# Editing a nanobody against a Planctomycetota acyl-CoA thioesterase

The target, an acyl-CoA thioesterase from a Planctomycetota bacterium: MAGFAKEFQVRSYELDSLGHLNNAVFFSYLEEATWQALADRGLPFRGFAQLGWWPVVVHAALDFHVELLPGDVVEVRGWPESYGNTSMSLGYEIVRVSDGAKAASGRRVWVITLTGGGKIPVPQELREALGEPC

The starting nanobody, numbered sequentially like the target: EVQLVESGGGQVETGGSLRLSCQASGSISGIEIEAWFRQRPGKEREFVATINVKTGRTTYGSSVKGRFTISRDNAKSTVYLQMNSLKPEDTAVYYCYAFYKGTYSWGQGTQVTVSS

Computed backbone of the complex, before any changes:
């Protein structure tokens, strides 16, 4: 199926001033989970870069529902929502593994560029790696 | 370094066809991606088509899909753009592009003019 999931453990140095997972780090988890999933599917970051393809994040948004603490394990779930001409939307959900609570949900929009050439349509290789929209 | 030379441009009537060629020379063994871009009058350069040199996979811009075909002769290090069912809006300078070893090269461009 199109969706993917990757696990992360909250680290003590990833906290905000209140002692909870920094909201910026949630976005870092989305990025890392996405690249780990692509790598598992034969399109690791270095291979993507070797072809001159660069995803540019042009939109990223999360709603935060539950605070996370050091030692919490989360599952970052992602899926393709849609493919536009030169863009694609990825949906995300972050779930705390211990109790199944949805800690965050949202989306990111990528625009695909070719080095020196600007926006290009989403490459076939990337569509194949991520699959059909959910 | 890779040098690219386009040829095959010219004037053609609406509905006609043209085939562009782009000959690569220099350090050609490292080419991963080749592509065609175009610049229409008063517009920014835009993507037309690309081919993955190793896999042969192709991707097309939405305005040309179904009418244009990119292909490559690996033995000659030459990429082609077959342009069918041409329209006046296809009038542009067409540029060949190659990505290799973390960098890129552009050709000088070839003019295609589609008359009404």
């Amino acid at each position: 199926m199109a969706g993917f999931a990757k696990e992360f453990q909250v680290r003590s140095y990833e906290l905000d001033s209140l002692g909870h997972l920094n909201n910026a780090v949630f976005f870092s988890y989305l990025e890392e989970a996405t690249w780990q999933a692509l790598a598992d599917r034969g399109l690791p970051f270095r291979g993507f870069a070797q072809l001159g393809w660069w995803p540019v994040v042009v939109h990223a948004a999360l709603d935060f529902h539950v605070e996370l603490l050091p030692g919490d394990v989360v599952e970052v779930r992602g899926w393709p929502e849609s493919y536009g001409n030169t863009s694609m939307s990825l949906g995300y959900e972050i779930v705390r593994v211990s109790d199944g609570a949805k800690a965050a949900s949202g989306r990111r929009v990528w625009v695909i560029t070719l080095t020196g050439g600007g926006k290009i349509p989403v490459p076939q290789e990337l569509r194949e790696a991520l699959g059909e929209p959910c | 370094e890779v040098q690219l030379v386009e040829s095959g441009g010219g004037q053609v009537e609406t509905g006609g066809s043209l085939r562009l060629s782009c000959q690569a020379s220099g350090s050609i063994s490292g080419i991963e991606i080749e592509a065609w871009f175009r610049q229409r009058p008063g517009k920014e350069r835009e993507f037309v088509a690309t081919i993955n040199v190793k896999t042969g996979r192709t991707t097309y811009g939405s305005s040309v899909k179904g009418r244009f075909t990119i292909s490559r002769d690996n033995a000659k290090s030459t990429v082609y753009l077959q342009m069918n069912s041409l329209k006046p809006e296809d009038t542009a300078v067409y540029y060949c592009y190659a990505f290799y070893k973390g960098t890129y090269s552009w050709g000088q461009g070839t003019q295609v003019t589609v008359s009404s």

All structures and binding effects here are model predictions, and experiments might show something different.

## Step 1: E32R

Glu32, in the binder's CDR1, only grazes the target's Gln50 and Leu51. What happens when its charge is reversed?

Prediction: The variant binds more weakly in the calculation, and the starting design remains the incumbent. No reliable binding arrangement emerges, so there are no new contacts to explain the loss.

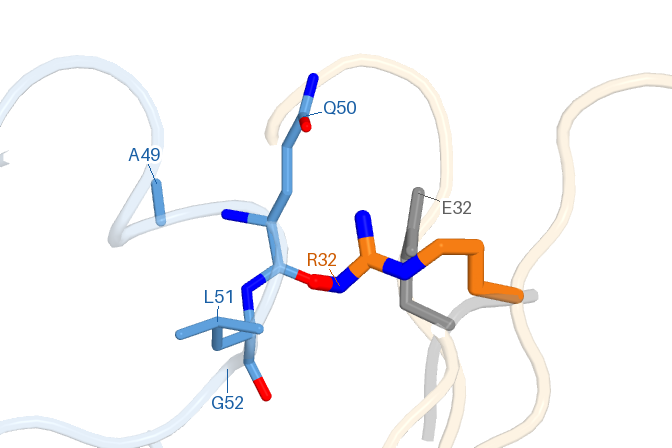
E32R beside the target's Gln50 and Leu51, with the old side chain gray, the new one orange and target residues blue. The close-ups each come from a single predicted structure, whose polar contacts are dashed; the text goes by what most predictions agree on, which may be fewer bonds.

## Step 2: I28T and E32R

The binder's Ile28, also in CDR1, has no lasting contact with the target. How does a polar threonine there combine with arginine in place of the lightly touching Glu32?

Prediction: The pair is strongly disfavored by the calculation and is dropped. Again the nanobody cannot be placed with confidence. The loss exceeds that of E32R alone, which suggests that Ile28 matters indirectly, perhaps by shaping the loop.

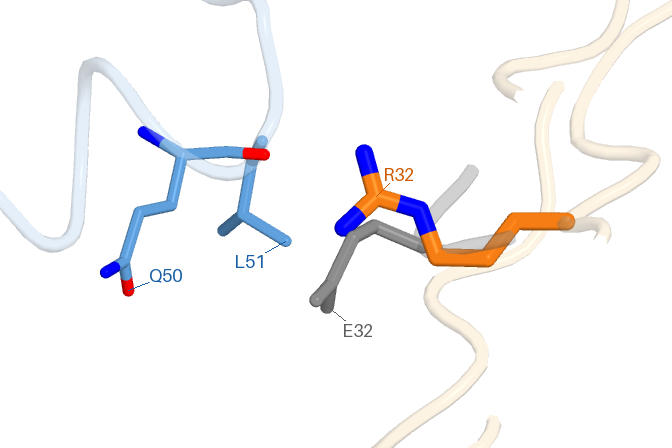
E32R near the target's Gln50 and Leu51, with the variant laid onto the earlier design's pose.

## Step 3: R57S

Arg57, in the binder's CDR2, lies against the target's Glu125 and forms a salt bridge with Glu128. What does a small, neutral serine do here?

Prediction: This design comes out behind in the prediction, and Arg57 stays. Ser57 hydrogen-bonds to Glu125 but does not reach Glu128. In this setting, the new bond apparently fails to make up for the salt bridge.

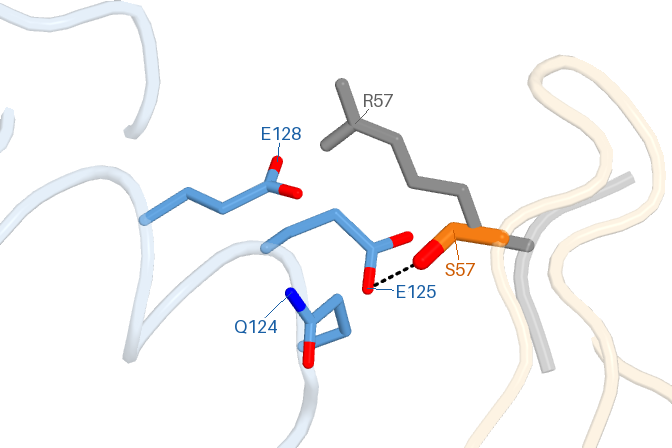
R57S with the target's Gln124, Glu125 and Glu128.

## Step 4: E32R and K101N

The binder's Glu32 brushes Gln50 and Leu51, while Lys101 in CDR3 makes no consistent target contact. What if they become arginine and asparagine?

Prediction: The variant is predicted to bind more tightly and becomes the incumbent. Arg32 still only skims the same residues, and Asn101 has no regular partner, so contacts do not explain the gain. Since E32R alone is disfavored, K101N makes the difference in this pairing, possibly by offsetting the added positive charge. It is not tested by itself.

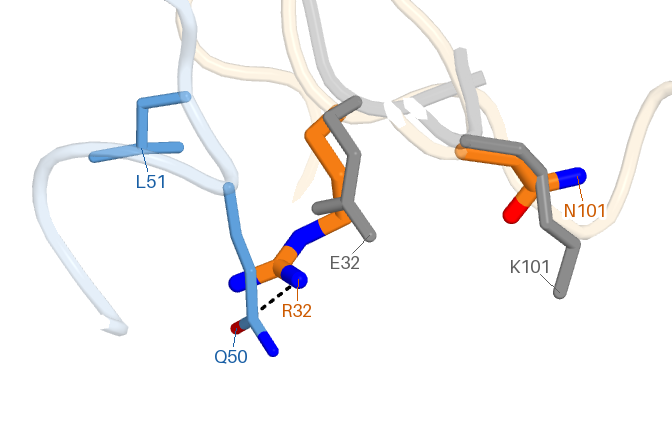
E32R and K101N, shown with the target's Gln50 and Leu51.

## Step 5: Y97F and F99L

In the binder's CDR3, Tyr97 rests on the target's Leu114 and hydrogen-bonds to the Thr115 backbone, while Phe99 covers Gln50, Leu51, Gly52 and Thr115. What follows from removing the first residue's hydroxyl and the second's ring?

Prediction: The modelled interface deteriorates sharply, and neither edit is kept. The complex has no dependable geometry. Losing the hydrogen bond, the broad aromatic surface or both could be responsible.

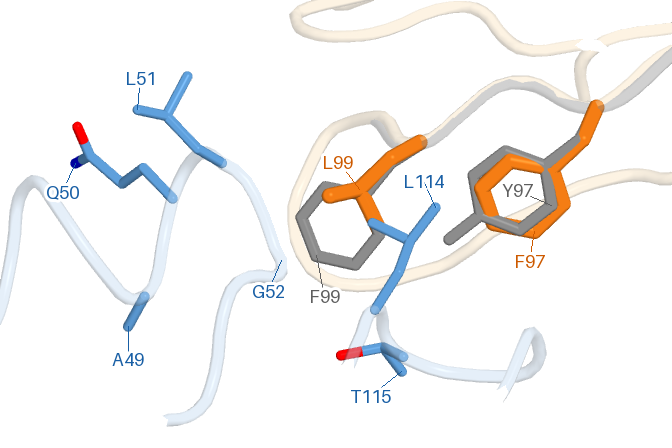
Y97F and F99L near the target's Leu51, Leu114 and Thr115, with the variant overlaid on the earlier design's pose.

## Step 6: I33T

Ile33, in the binder's CDR1, makes nonpolar contact with the target's Leu51 and Trp53. How does the smaller, polar threonine fare?

Prediction: It is favored by the calculation, and Thr33 joins the incumbent. It hydrogen-bonds to the Leu51 backbone. The binder's Arg32 also settles against Gln50 and Leu51, and Tyr97 against Thr115. A short side chain that satisfies a backbone group probably lets the surrounding surfaces sit closer.

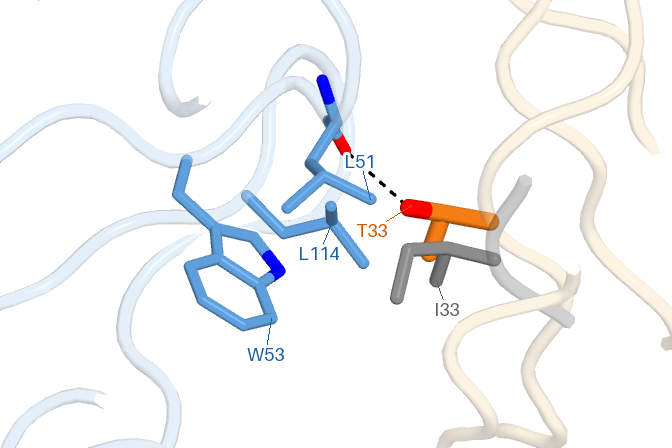
I33T among the target's Leu51, Trp53 and Leu114.

## Step 7: R32S and T59Y

The binder's Arg32 now leans on Gln50 and Leu51. Thr59, in CDR2, meets the target's Pro121 and Pro123 and hydrogen-bonds to the Gln124 backbone. What comes of shrinking one and enlarging the other?

Prediction: Computed binding is about the same, so the incumbent stands. Ser32 keeps Leu51 and bonds to the Gln50 backbone. Tyr59 keeps Pro123 and bonds to Glu125, giving up Pro121 and Gln124. Glu125 also gains a salt bridge with the binder's Arg57 but loses its hydrogen bond with Asn52. These exchanges may simply cancel.

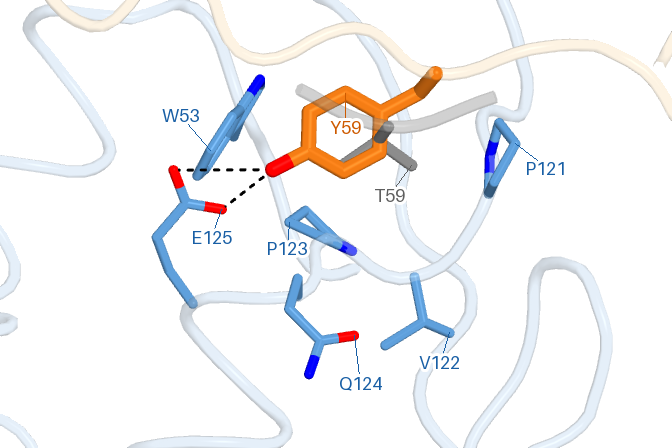
T59Y beside the target's stretch from Pro121 to Glu125, with Trp53 also drawn.

## Step 8: Y104F

Tyr104, in the binder's CDR3, lies over the target's loop residues Thr115 and Gly116. Does its hydroxyl matter?

Prediction: The calculation shows essentially no change, and the incumbent keeps tyrosine. Phe104 touches the same residues, suggesting that the ring does the work.

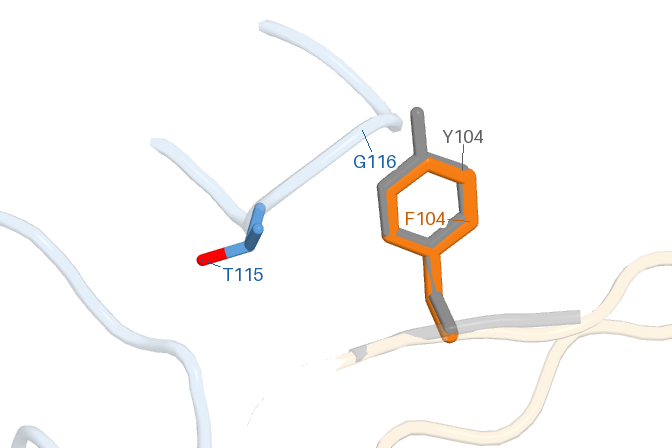
Y104F over the target's Thr115 and Gly116.

## Step 9: Y97Q

The binder's Tyr97 contacts Leu114 and Thr115 and hydrogen-bonds to the latter's backbone. What does glutamine, polar but without a ring, do in its place?

Prediction: The variant is a much poorer predicted binder and is set aside. Its position on the target becomes uncertain. Hydrogen-bonding ability alone seems insufficient, and the site probably needs tyrosine's reach and rigid surface as well.

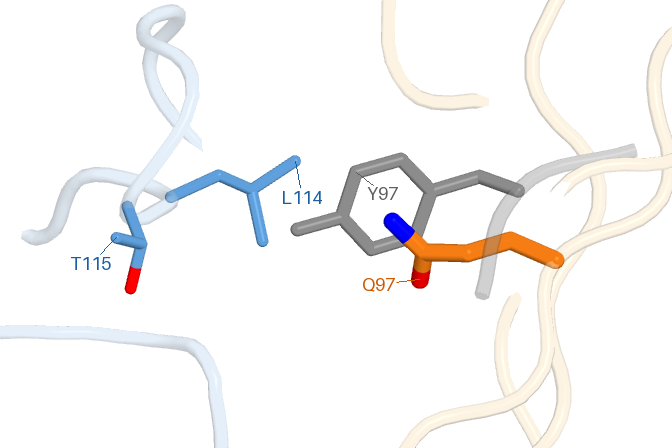
Y97Q with the target's Leu114 and Thr115.

## Step 10: F99Y

The binder's Phe99 spans the target's Gln50, Leu51, Gly52 and Thr115. What is the effect of adding a hydroxyl to its ring?

Prediction: The two designs come out level in the prediction, and Phe99 stays. Tyr99 preserves those contacts and adds a hydrogen bond to the target's Ala49 backbone. That bond may only repay the cost of taking the hydroxyl out of water.

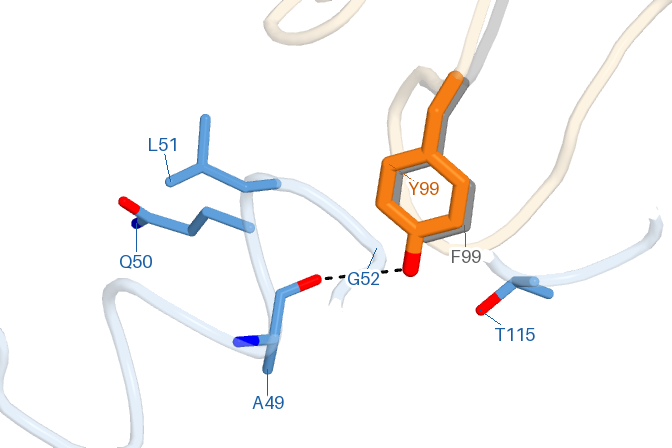
F99Y with the target's Ala49 through Gly52 and Thr115.

## Step 11: R57S

The binder's Arg57 still touches Glu125 and pairs with Glu128. What does serine do now that the incumbent carries E32R, I33T and K101N?

Prediction: The modelled interface improves, and Ser57 is carried forward. It rests against Glu125, while the binder's nearby Thr55 gains both close contact and a hydrogen bond with that glutamate. Removing the long arginine may let CDR2 close around Glu125. Thr55 makes no such gain in step 3, which could explain why the same edit has opposite outcomes.

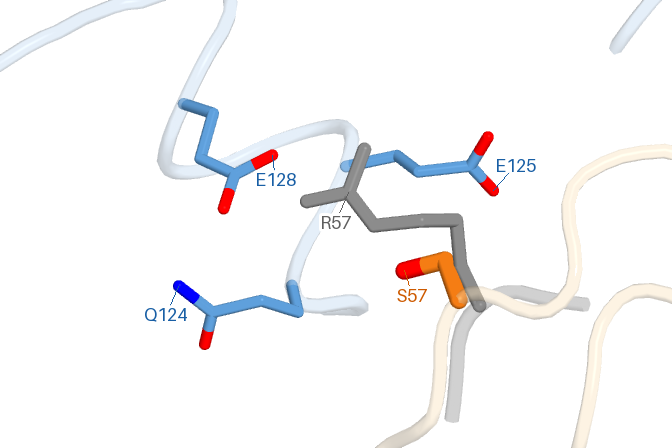
R57S near the target's Gln124, Glu125 and Glu128.

## Step 12: T33H and T59I

The binder's Thr33 bonds to the Leu51 backbone and touches Leu114. Thr59 bonds to the Gln124 backbone and touches Pro121 and Pro123. How do a bulkier histidine and a nonpolar isoleucine compare?

Prediction: The pair comes out far behind in the prediction, so both threonines stay. His33 retains its contacts and adds Gly52, while Ile59 keeps the prolines but loses the backbone bond. The binder's Asn52 and Thr55 lose their hydrogen bonds to Glu125. New framework contacts, Phe47 with the target's Leu114 and Trp106 with the Gly116 backbone, suggest a shift that costs CDR2 its hold. Either edit could be the cause.

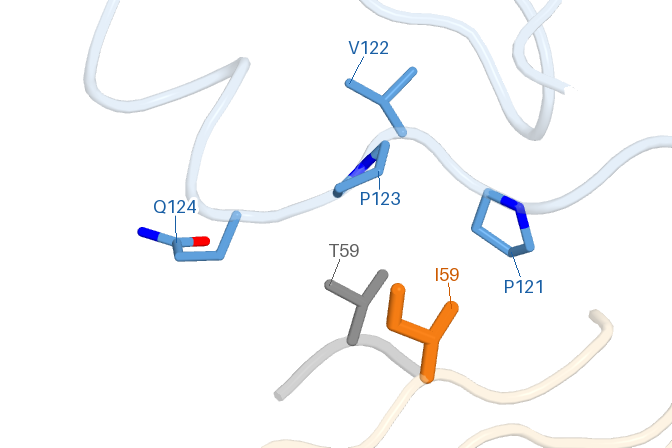
T59I beside the target's Pro121, Val122, Pro123 and Gln124.

## Step 13: N52I

Asn52, in the binder's CDR2, touches and hydrogen-bonds to Glu125. What happens with a hydrophobic side chain of similar size?

Prediction: The variant is predicted to bind more weakly and is not kept. Ile52 contacts the target's Leu51 and Trp53 instead. Thr55 also lets go of Glu125, and Ser57 swaps its close contact there for a hydrogen bond. The added nonpolar surface seems worth less than the polar cluster it disrupts.

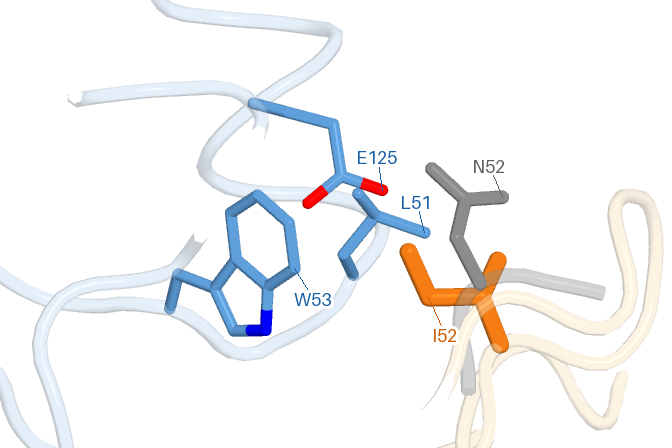
N52I with the target's Leu51, Trp53 and Glu125.

## Step 14: S57K

The binder's Ser57 sits against Glu125, with Glu128 nearby. How does a positively charged lysine fare at this acidic patch?

Prediction: Lysine is disfavored by the calculation, and serine stays. Lys57 forms a salt bridge with Glu128 and touches Gln124 and Glu125, and the backbone of the binder's Thr58 bonds to Gln124. However, Thr55 loosens its contact with Glu125, and Tyr97 with Thr115. In this incumbent, a long side chain probably costs more in fit than its charge returns.

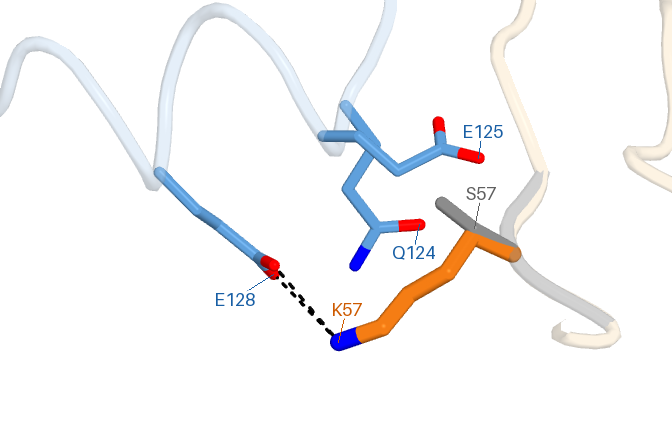
S57K facing the target's Gln124, Glu125 and Glu128.

## Step 15: S57D and Y104F

The binder's Ser57 touches Glu125, and Tyr104 covers Thr115 and Gly116. What results from aspartate at the first position and phenylalanine at the second?

Prediction: This is a poorer predicted binder, and the incumbent is unchanged. Phe104 keeps its contacts, but Asp57 brings a negative charge next to Glu125, and Thr55 loses its hold on that residue. Because Y104F is neutral in step 8, charge repulsion is the likelier cause.

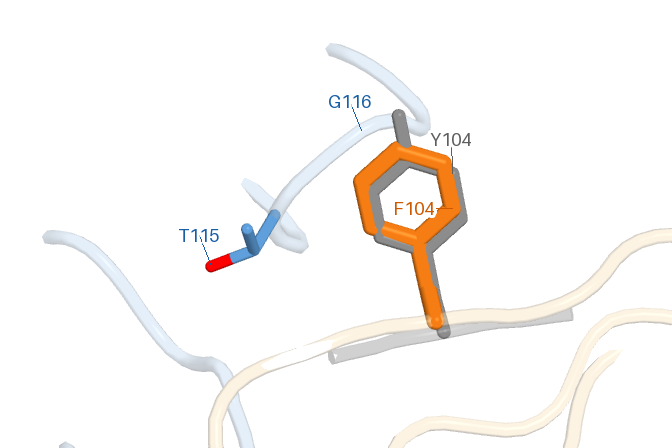
Y104F against the target's Thr115 and Gly116.

## Step 16: F99S and Y104L

The binder's Phe99 covers Gln50 through Gly52 and Thr115, and Tyr104 covers Thr115 and Gly116. What if serine and leucine replace these rings?

Prediction: The modelled interface deteriorates greatly, and both edits are discarded. Ser99 only brushes Leu51 and Gly52, Leu104 reaches just Thr115, and Thr55 eases away from Glu125. Lost aromatic surface is the probable reason, though each edit's share is unknown.

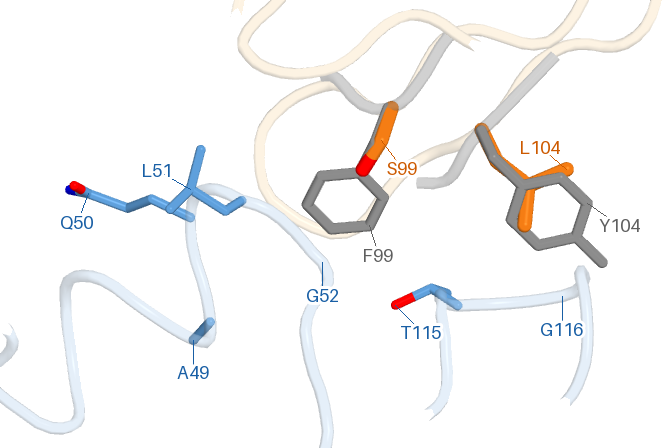
F99S and Y104L with the target's Ala49 through Gly52, Thr115 and Gly116.

## The resulting design

The best design is the incumbent from step 11, carrying E32R, I33T, R57S and K101N. Its interface is modelled with confidence, and it is predicted to bind far more tightly than the starting nanobody.

Its sequence: EVQLVESGGGQVETGGSLRLSCQASGSISGIRTEAWFRQRPGKEREFVATINVKTGSTTYGSSVKGRFTISRDNAKSTVYLQMNSLKPEDTAVYYCYAFYNGTYSWGQGTQVTVSS

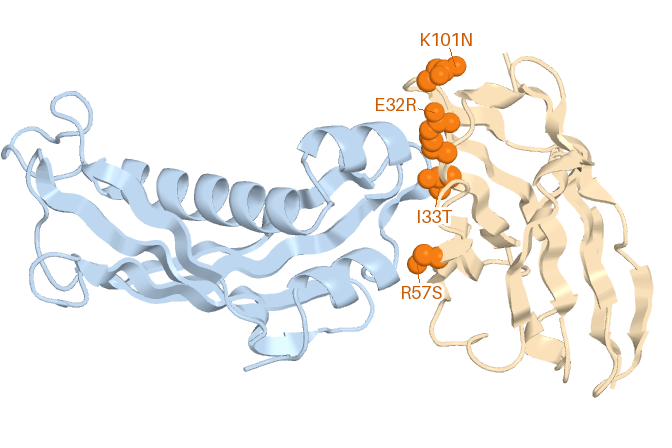
The whole final complex, with the target pale blue, the binder pale orange and side chains that differ from the start as orange spheres.

## What does this target want from a binder?

The predictions favor aromatic cover over the target's Gln50 through Gly52 and Leu114 through Gly116. Binder position 97 does best with tyrosine, which offers both a ring and a bond to the Thr115 backbone. Positions 99 and 104 each accept phenylalanine or tyrosine. The framework's Phe37, Phe47 and Trp106, never edited, extend the cover to the target's Gly117, Ile120 and Pro121.

Elsewhere, the predictions favor small polar side chains. The binder's Thr33 and Thr59 bond to the backbones of Leu51 and Gln124, while Asn52, Thr55 and Ser57 gather around Glu125. Arg32, beside Gln50 and Leu51, is favored only together with K101N.

The changes to avoid, by these calculations, are removing the CDR3 rings, making position 52 hydrophobic and placing negative charge near Glu125. A salt bridge from position 57 to Glu128 appears useful in the starting design, but a short neutral residue is favored once Thr55 can engage Glu125.